Designing a minibinder against a Pseudomonas TrbM/KikA/MpfK family conjugal transfer protein

Target sequence: MKFNRVIAGAMLAGLFALPMPSWADDPCEVTLCMWGAFNGVRPSECSSSYKKYFSIIKKKRGKIRWDQTADAREQYLSKCPTAEKDPINKIQSKFGKALG

Starting binder: QREREEEERREDAEDERRRKQDFARLLREVIRRIKRARKRSSSSPESIIEILEEAKEFFKAFAERNDDNRDMMRILAKIFKNIIERFIKEAQ

Modelled complex:
Amino acid sequence: MKFNRVIAGAMLAGLFALPMPSWADDPCEVTLCMWGAFNGVRPSECSSSYKKYFSIIKKKRGKIRWDQTADAREQYLSKCPTAEKDPINKIQSKFGKALG
Amino acid sequence: QREREEEERREDAEDERRRKQDFARLLREVIRRIKRARKRSSSSPESIIEILEEAKEFFKAFAERNDDNRDMMRILAKIFKNIIERFIKEAQ
């Protein structure tokens, strides 16, 4: 048996958690879907992306910190290297401090 | 005159509806193809290449029909290309 494959398979929850969440919450797919929402279209295929984007909430002492929430949402979308600044800014101007 | 201005507003609204419908169709198909590629990505490099070529032909055909959506499609194409390139990298 190849030693490298066993070690890679033994890398625990961290590696398996990363591939699983990335399929459902890919920053590029979320940016695609939020760009659609900015342009007034919300196909049902984007439902998981909307849930991901709007689930990014920063709270302190039980209160939503809207400035920090918007910053965290922007940072998440910016993880997509081909997402341009202007579309991200437009998305954030409309949705960055919103719940849906 | 007012009747001419009202007709122009009506035509603009219809054009806006058409652009939204075209964009919704494009976005839906792009997301469906991404999900299909993820489902098939455990197969082989040939499967990923086939998915990429299908996606390129879809975009090409759509762009030829939808000049009015050029900016929206350019943004989608850049993001979509990145997603597909990552699929190829992860499949290797």

All structures and binding outcomes here are predictions from modelled complexes, not measurements.

1. The R32H+I75R variant was predicted to bind less avidly than the starting design. Binder Arg32 had formed a salt bridge with target Glu45, and histidine made a hydrogen bond instead. Arg75 kept isoleucine's packing against target Trp35 and Pro87 and added salt bridges to Glu84 and Asp86, while binder Lys35 lost its hydrogen bond to the Glu45 backbone. New charge pairs evidently did not guarantee a gain, though neither edit could be blamed alone.

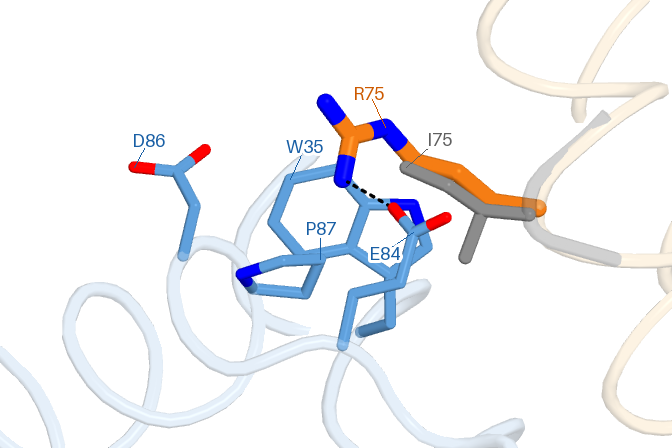
I75R beside target Trp35, Glu84, Asp86 and Pro87, with the old side chain gray, the new one orange and target residues blue. Throughout, dashed lines are the polar contacts of just the one model drawn; only those that persist from model to model count as bonds in the text.

2. R28D sharply worsened predicted affinity. Arg28, in the binder's first helix, had rested against target Pro43 and Glu45. Aspartate still reached Pro43 but put a negative charge near Glu45. Repulsion was the likely cause, and a new salt bridge from binder Lys35 to Glu45 did not make up for it.

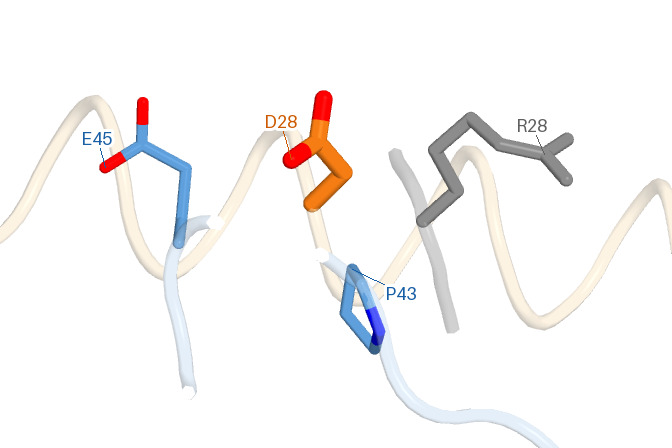
R28D with target Pro43 and Glu45.

3. The modelled interface after I75V+L76F was more stable. In the binder's third helix, the smaller Val75 retained target Trp35 and Pro87, and the larger Phe76 retained Leu32. Binder Ile79 gained contact with target Ala83, Ile83 with Leu32, and Lys35 hydrogen-bonded to Ser48, although binder Ile31 left Leu32 and Cys46. The pair may have improved the nonpolar fit, and both edits were carried forward in the best design so far.

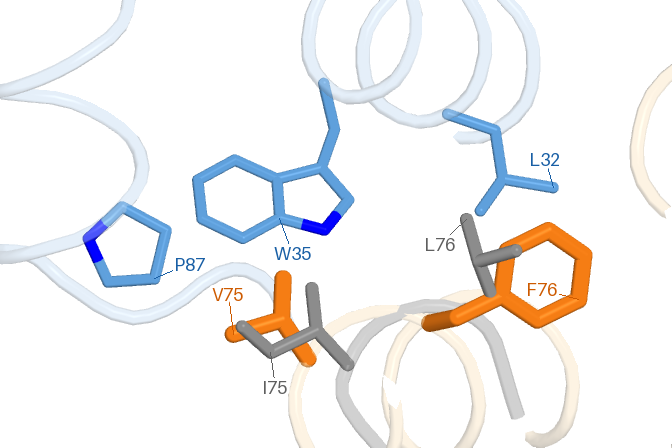
I75V+L76F with target Leu32, Trp35 and Pro87.

4. K20V+I34V was predicted to make a worse binder. Both first-helix positions only grazed the target before and after, position 20 near target Asn39 and Val41, and position 34 near Glu29. Binder Ile83 lost its packing on target Leu32, but these small changes did not clearly explain the decline.

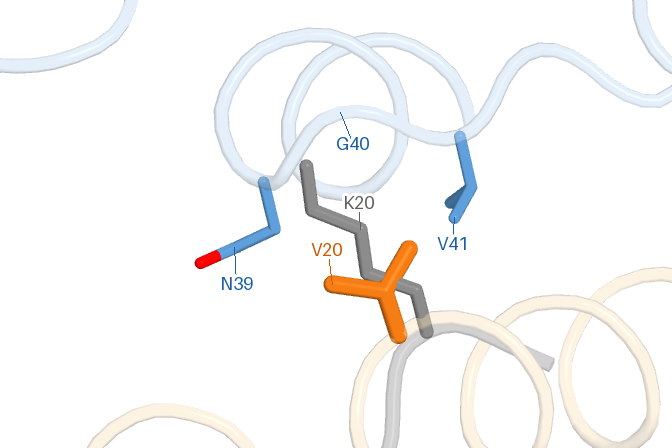
K20V with target Asn39, Gly40 and Val41.

5. With I88W in place, predicted binding stayed level. Neither isoleucine nor tryptophan at this third-helix position touched the target consistently, so the larger nonpolar surface apparently had nothing to engage. The edit was not kept.

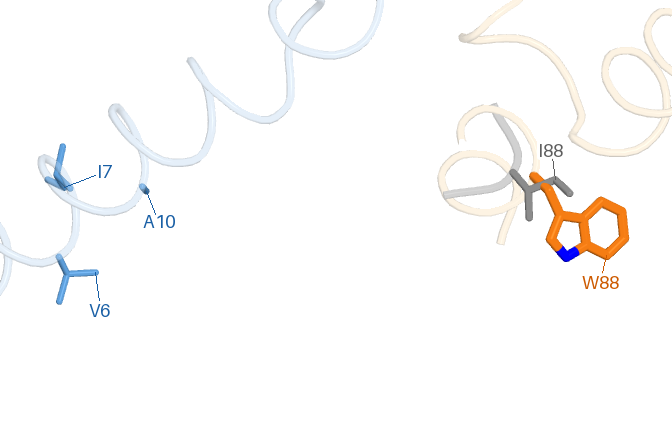
I88W with target Val6, Ile7 and Ala10.

6. The K56P+E90K variant was predicted to bind less avidly than the best design so far. Binder Lys56 had leaned on target Phe3, a contact proline lost. Lys90 reached target Trp23, where glutamate had had no lasting partner, and binder Phe23 lost target Asn39. Proline lacks a backbone amide hydrogen and may have disturbed the second helix, but its effect was not isolated.

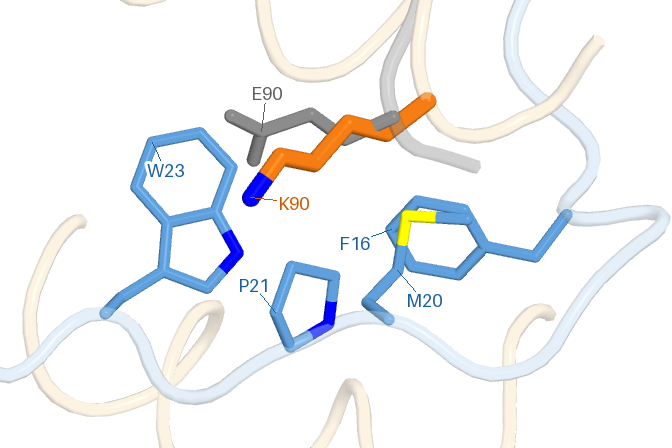
E90K with target Phe16, Met20, Pro21 and Trp23.

7. K20R left predicted affinity about the same. Binder Lys20 had only brushed target Asn39 and Val41, whereas arginine hydrogen-bonded to the backbone of Gly40. A bond at the rim competes with water, which may be why it added so little. Lysine stayed.

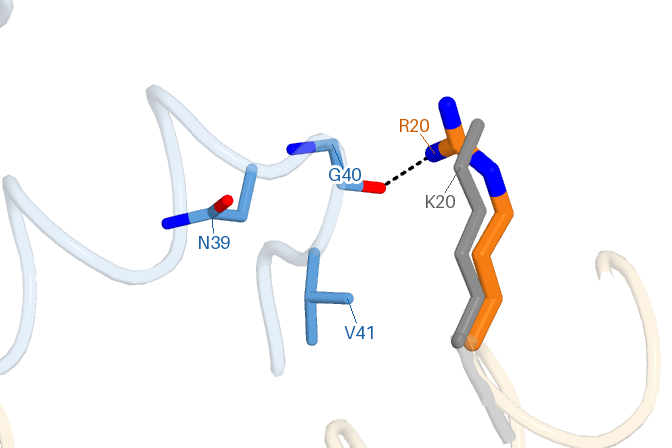
K20R with target Asn39, Gly40 and Val41.

8. After S42T, the modelled interface was about as stable as before. Neither small hydroxyl side chain in this binder loop made lasting contact with the target. Binder Ile83 again lost target Leu32, suggesting that this contact was dispensable. The edit was not adopted.

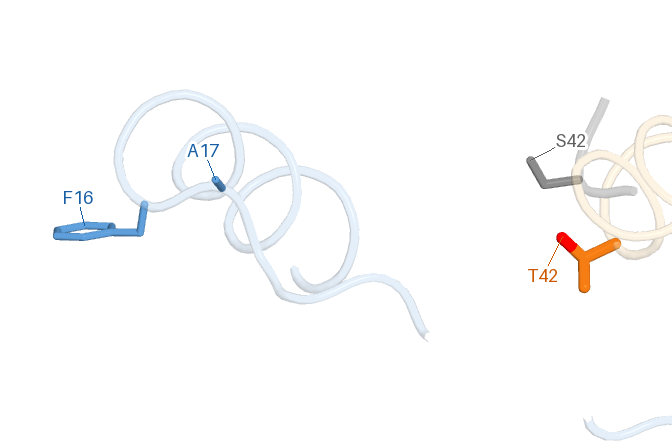
S42T with target Phe16 and Ala17.

9. E53Q+I88R was expected to make a much worse binder. Neither position, in the second and third helices respectively, engaged the target before or after. Yet the binder shifted, and its Ile79 lost target Cys28, Thr31 and Ala83, while its Ile31 regained Cys46. Since position 88 had tolerated tryptophan, a charge there may have upset the binder's own packing, although E53Q could also have contributed.

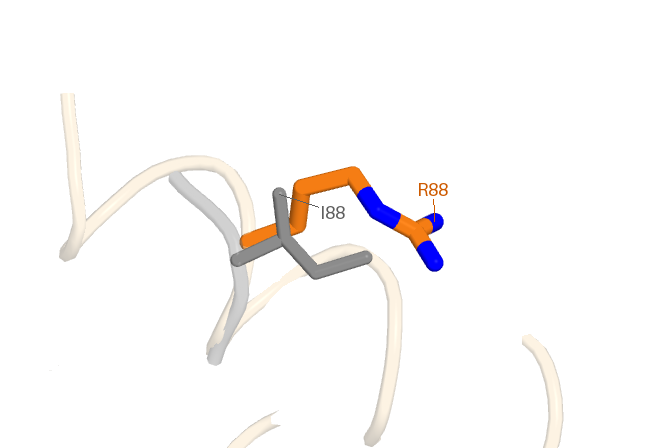
I88R, with no target residue near enough to draw.

10. With L27Q+R74L in place, computed binding fell steeply. Binder Leu27 had nestled against target Leu32, Pro43 and Cys46; glutamine kept the Pro43 packing and hydrogen-bonded to the Leu32 backbone. Leu74 gave up arginine's salt bridge to target Glu84. Amid other rearrangements, binder Arg38 lost its salt bridge to target Asp26. A polar group in a nonpolar patch and the missing charge pairs were both plausible costs.

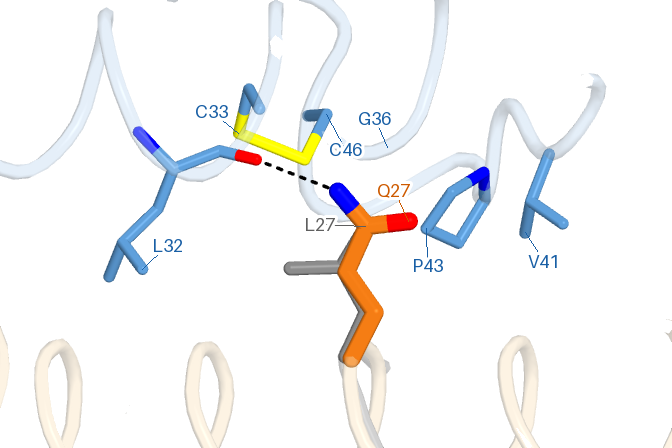
L27Q with target Leu32, Cys33, Gly36, Val41, Pro43 and Cys46.

11. The F87L variant was expected to bind more avidly than the best design so far. Phe87, in the third helix, had lain against target Trp23 in the starting design but by now had no steady partner, and leucine had none either. Binder Ile83 exchanged target Leu32 for Glu29, and binder Asn82 lost Pro81. The benefit was presumably indirect, perhaps from the helix settling differently. F87L was carried forward.

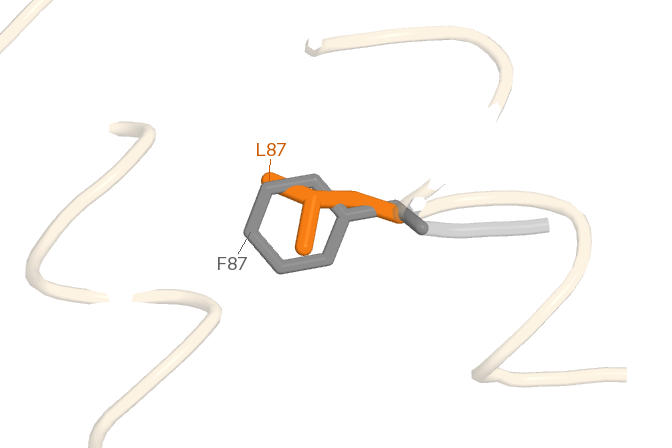
F87L, with no target residue within drawing range.

12. S41P roughly maintained predicted affinity. Serine and proline both lacked stable target contacts, and this binder loop seemed able to accommodate proline's restricted backbone. The edit was not retained.

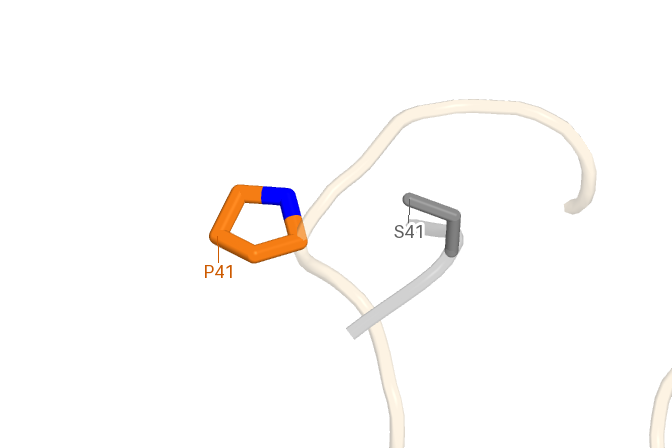
S41P, with no target residue close enough to show.

13. The modelled interface after R38P was far less stable. Arg38, late in the binder's first helix, had packed against target Asp26 and formed salt bridges with Asp26 and Glu29. Proline lost all of this, and binder Phe23 and Ile83 lost target Asn39 and Glu29, respectively. The penalty probably reflected the missing positive charge, helix distortion, or both.

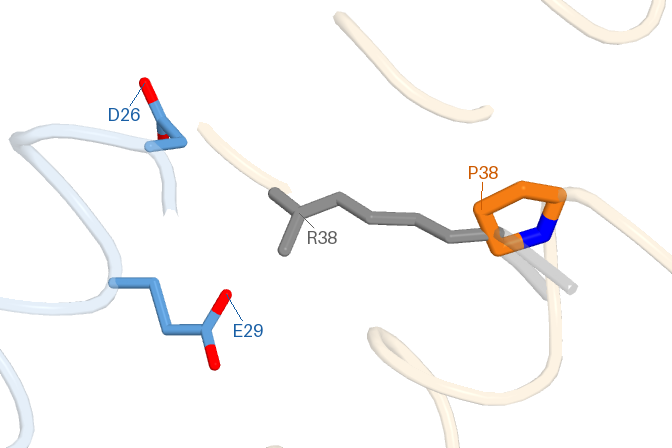
R38P with target Asp26 and Glu29.

14. A24R+I79Q was predicted to be a much weaker binder. Arg24 touched target Val41, as alanine had. Binder Ile79 had fitted among target Cys28, Thr31, Leu32 and Ala83; glutamine kept only Leu32 and turned to Thr82, making a hydrogen bond. Binder Lys35 also lost its links to target Glu29 and Ser48. Poorer filling of a largely nonpolar pocket was a likely cost, though A24R was not tested alone.

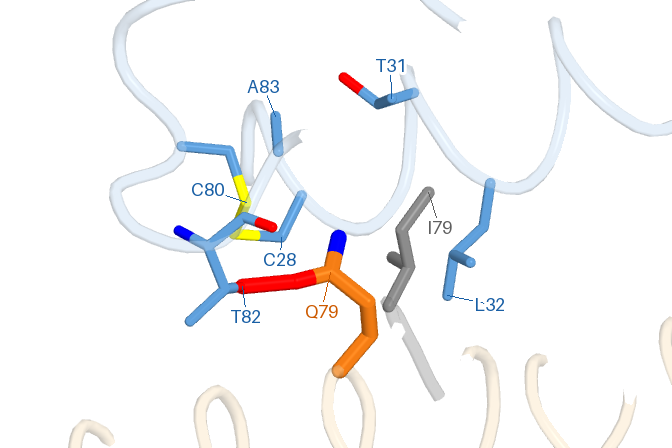
I79Q with target Cys28, Thr31, Leu32, Cys80, Thr82 and Ala83.

15. With D71E+I79F in place, predicted binding dropped sharply. Binder Asp71 had only skimmed target Trp35 and Lys90; the longer glutamate lay against Trp35 but approached the like charge of Asp86. Phe79 kept target Thr31, Leu32 and Ala83 and gained Thr82, but lost isoleucine's contact with Cys28. Charge repulsion, a ring of the wrong shape for the pocket, or both could have been responsible.

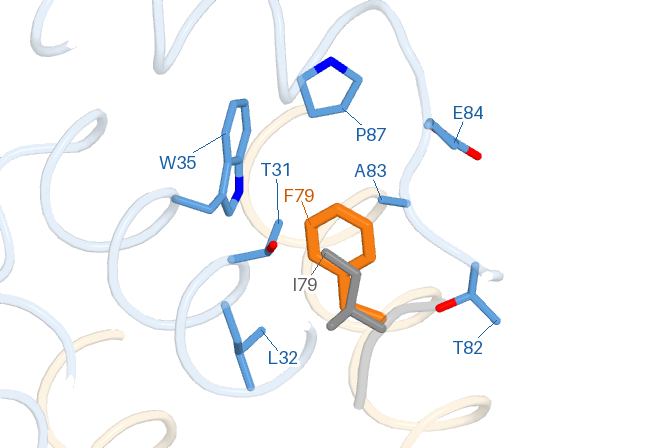
I79F with target Thr31, Leu32, Trp35, Thr82 and Ala83.

16. The I79D+N82D variant was expected to bind far less avidly than the best design so far. Binder Asp79 kept none of isoleucine's contacts. Binder Asn82 had packed against target Cys28 and Thr82, but aspartate merely grazed Thr82. The binder shifted, its Phe23 losing target Gly36 and Asn39, and its Leu27 losing Cys46. The cost of stripping water from carboxylates probably made them poor occupants of this surface.

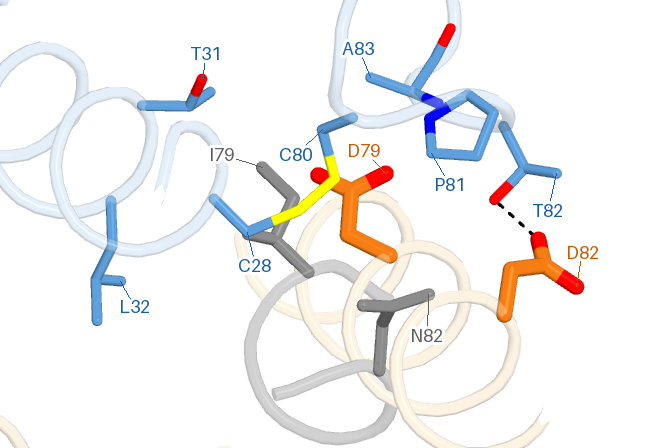
I79D+N82D with target Cys28, Thr31, Leu32, Pro81, Thr82 and Ala83.

The best design overall was variant 11, carrying I75V+L76F+F87L. It was predicted to bind far better than the starting design, with a confidently modelled interface.

Final binder: QREREEEERREDAEDERRRKQDFARLLREVIRRIKRARKRSSSSPESIIEILEEAKEFFKAFAERNDDNRDMMRVFAKIFKNIIERLIKEAQ

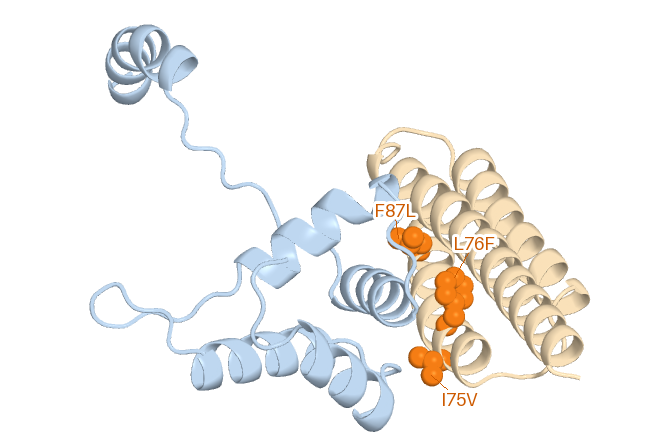
The final complex, with the target pale blue, the binder pale orange and side chains that differ from the start as orange spheres.

The predictions favored a nonpolar center presented by the binder's first and third helices. Binder Phe23 and Ala24 covered target Val41, Leu27 and Phe76 met Leu32, Ile31 met Cys33, Val75 met Trp35 and Pro87, and Ile79 and Ile83 met Cys28. Isoleucine seemed especially suited to position 79: every replacement lost Cys28 and fared much worse, although each came with a second edit. Away from direct contact, leucine was preferred to phenylalanine at position 87.

Around this center, the predictions favored positive side chains facing the target's acidic residues: binder Arg28 and Arg32 by Glu45, Lys35 and Arg38 by Glu29, Arg38 and Arg86 by Asp26, and Lys78 by Glu84. They argued most directly against an acid at position 28 and proline at position 38, and more tentatively against polar or charged residues at positions 27, 75, 79 and 88. The modest loop edits and the extra hydrogen bond at the rim brought no predicted gain.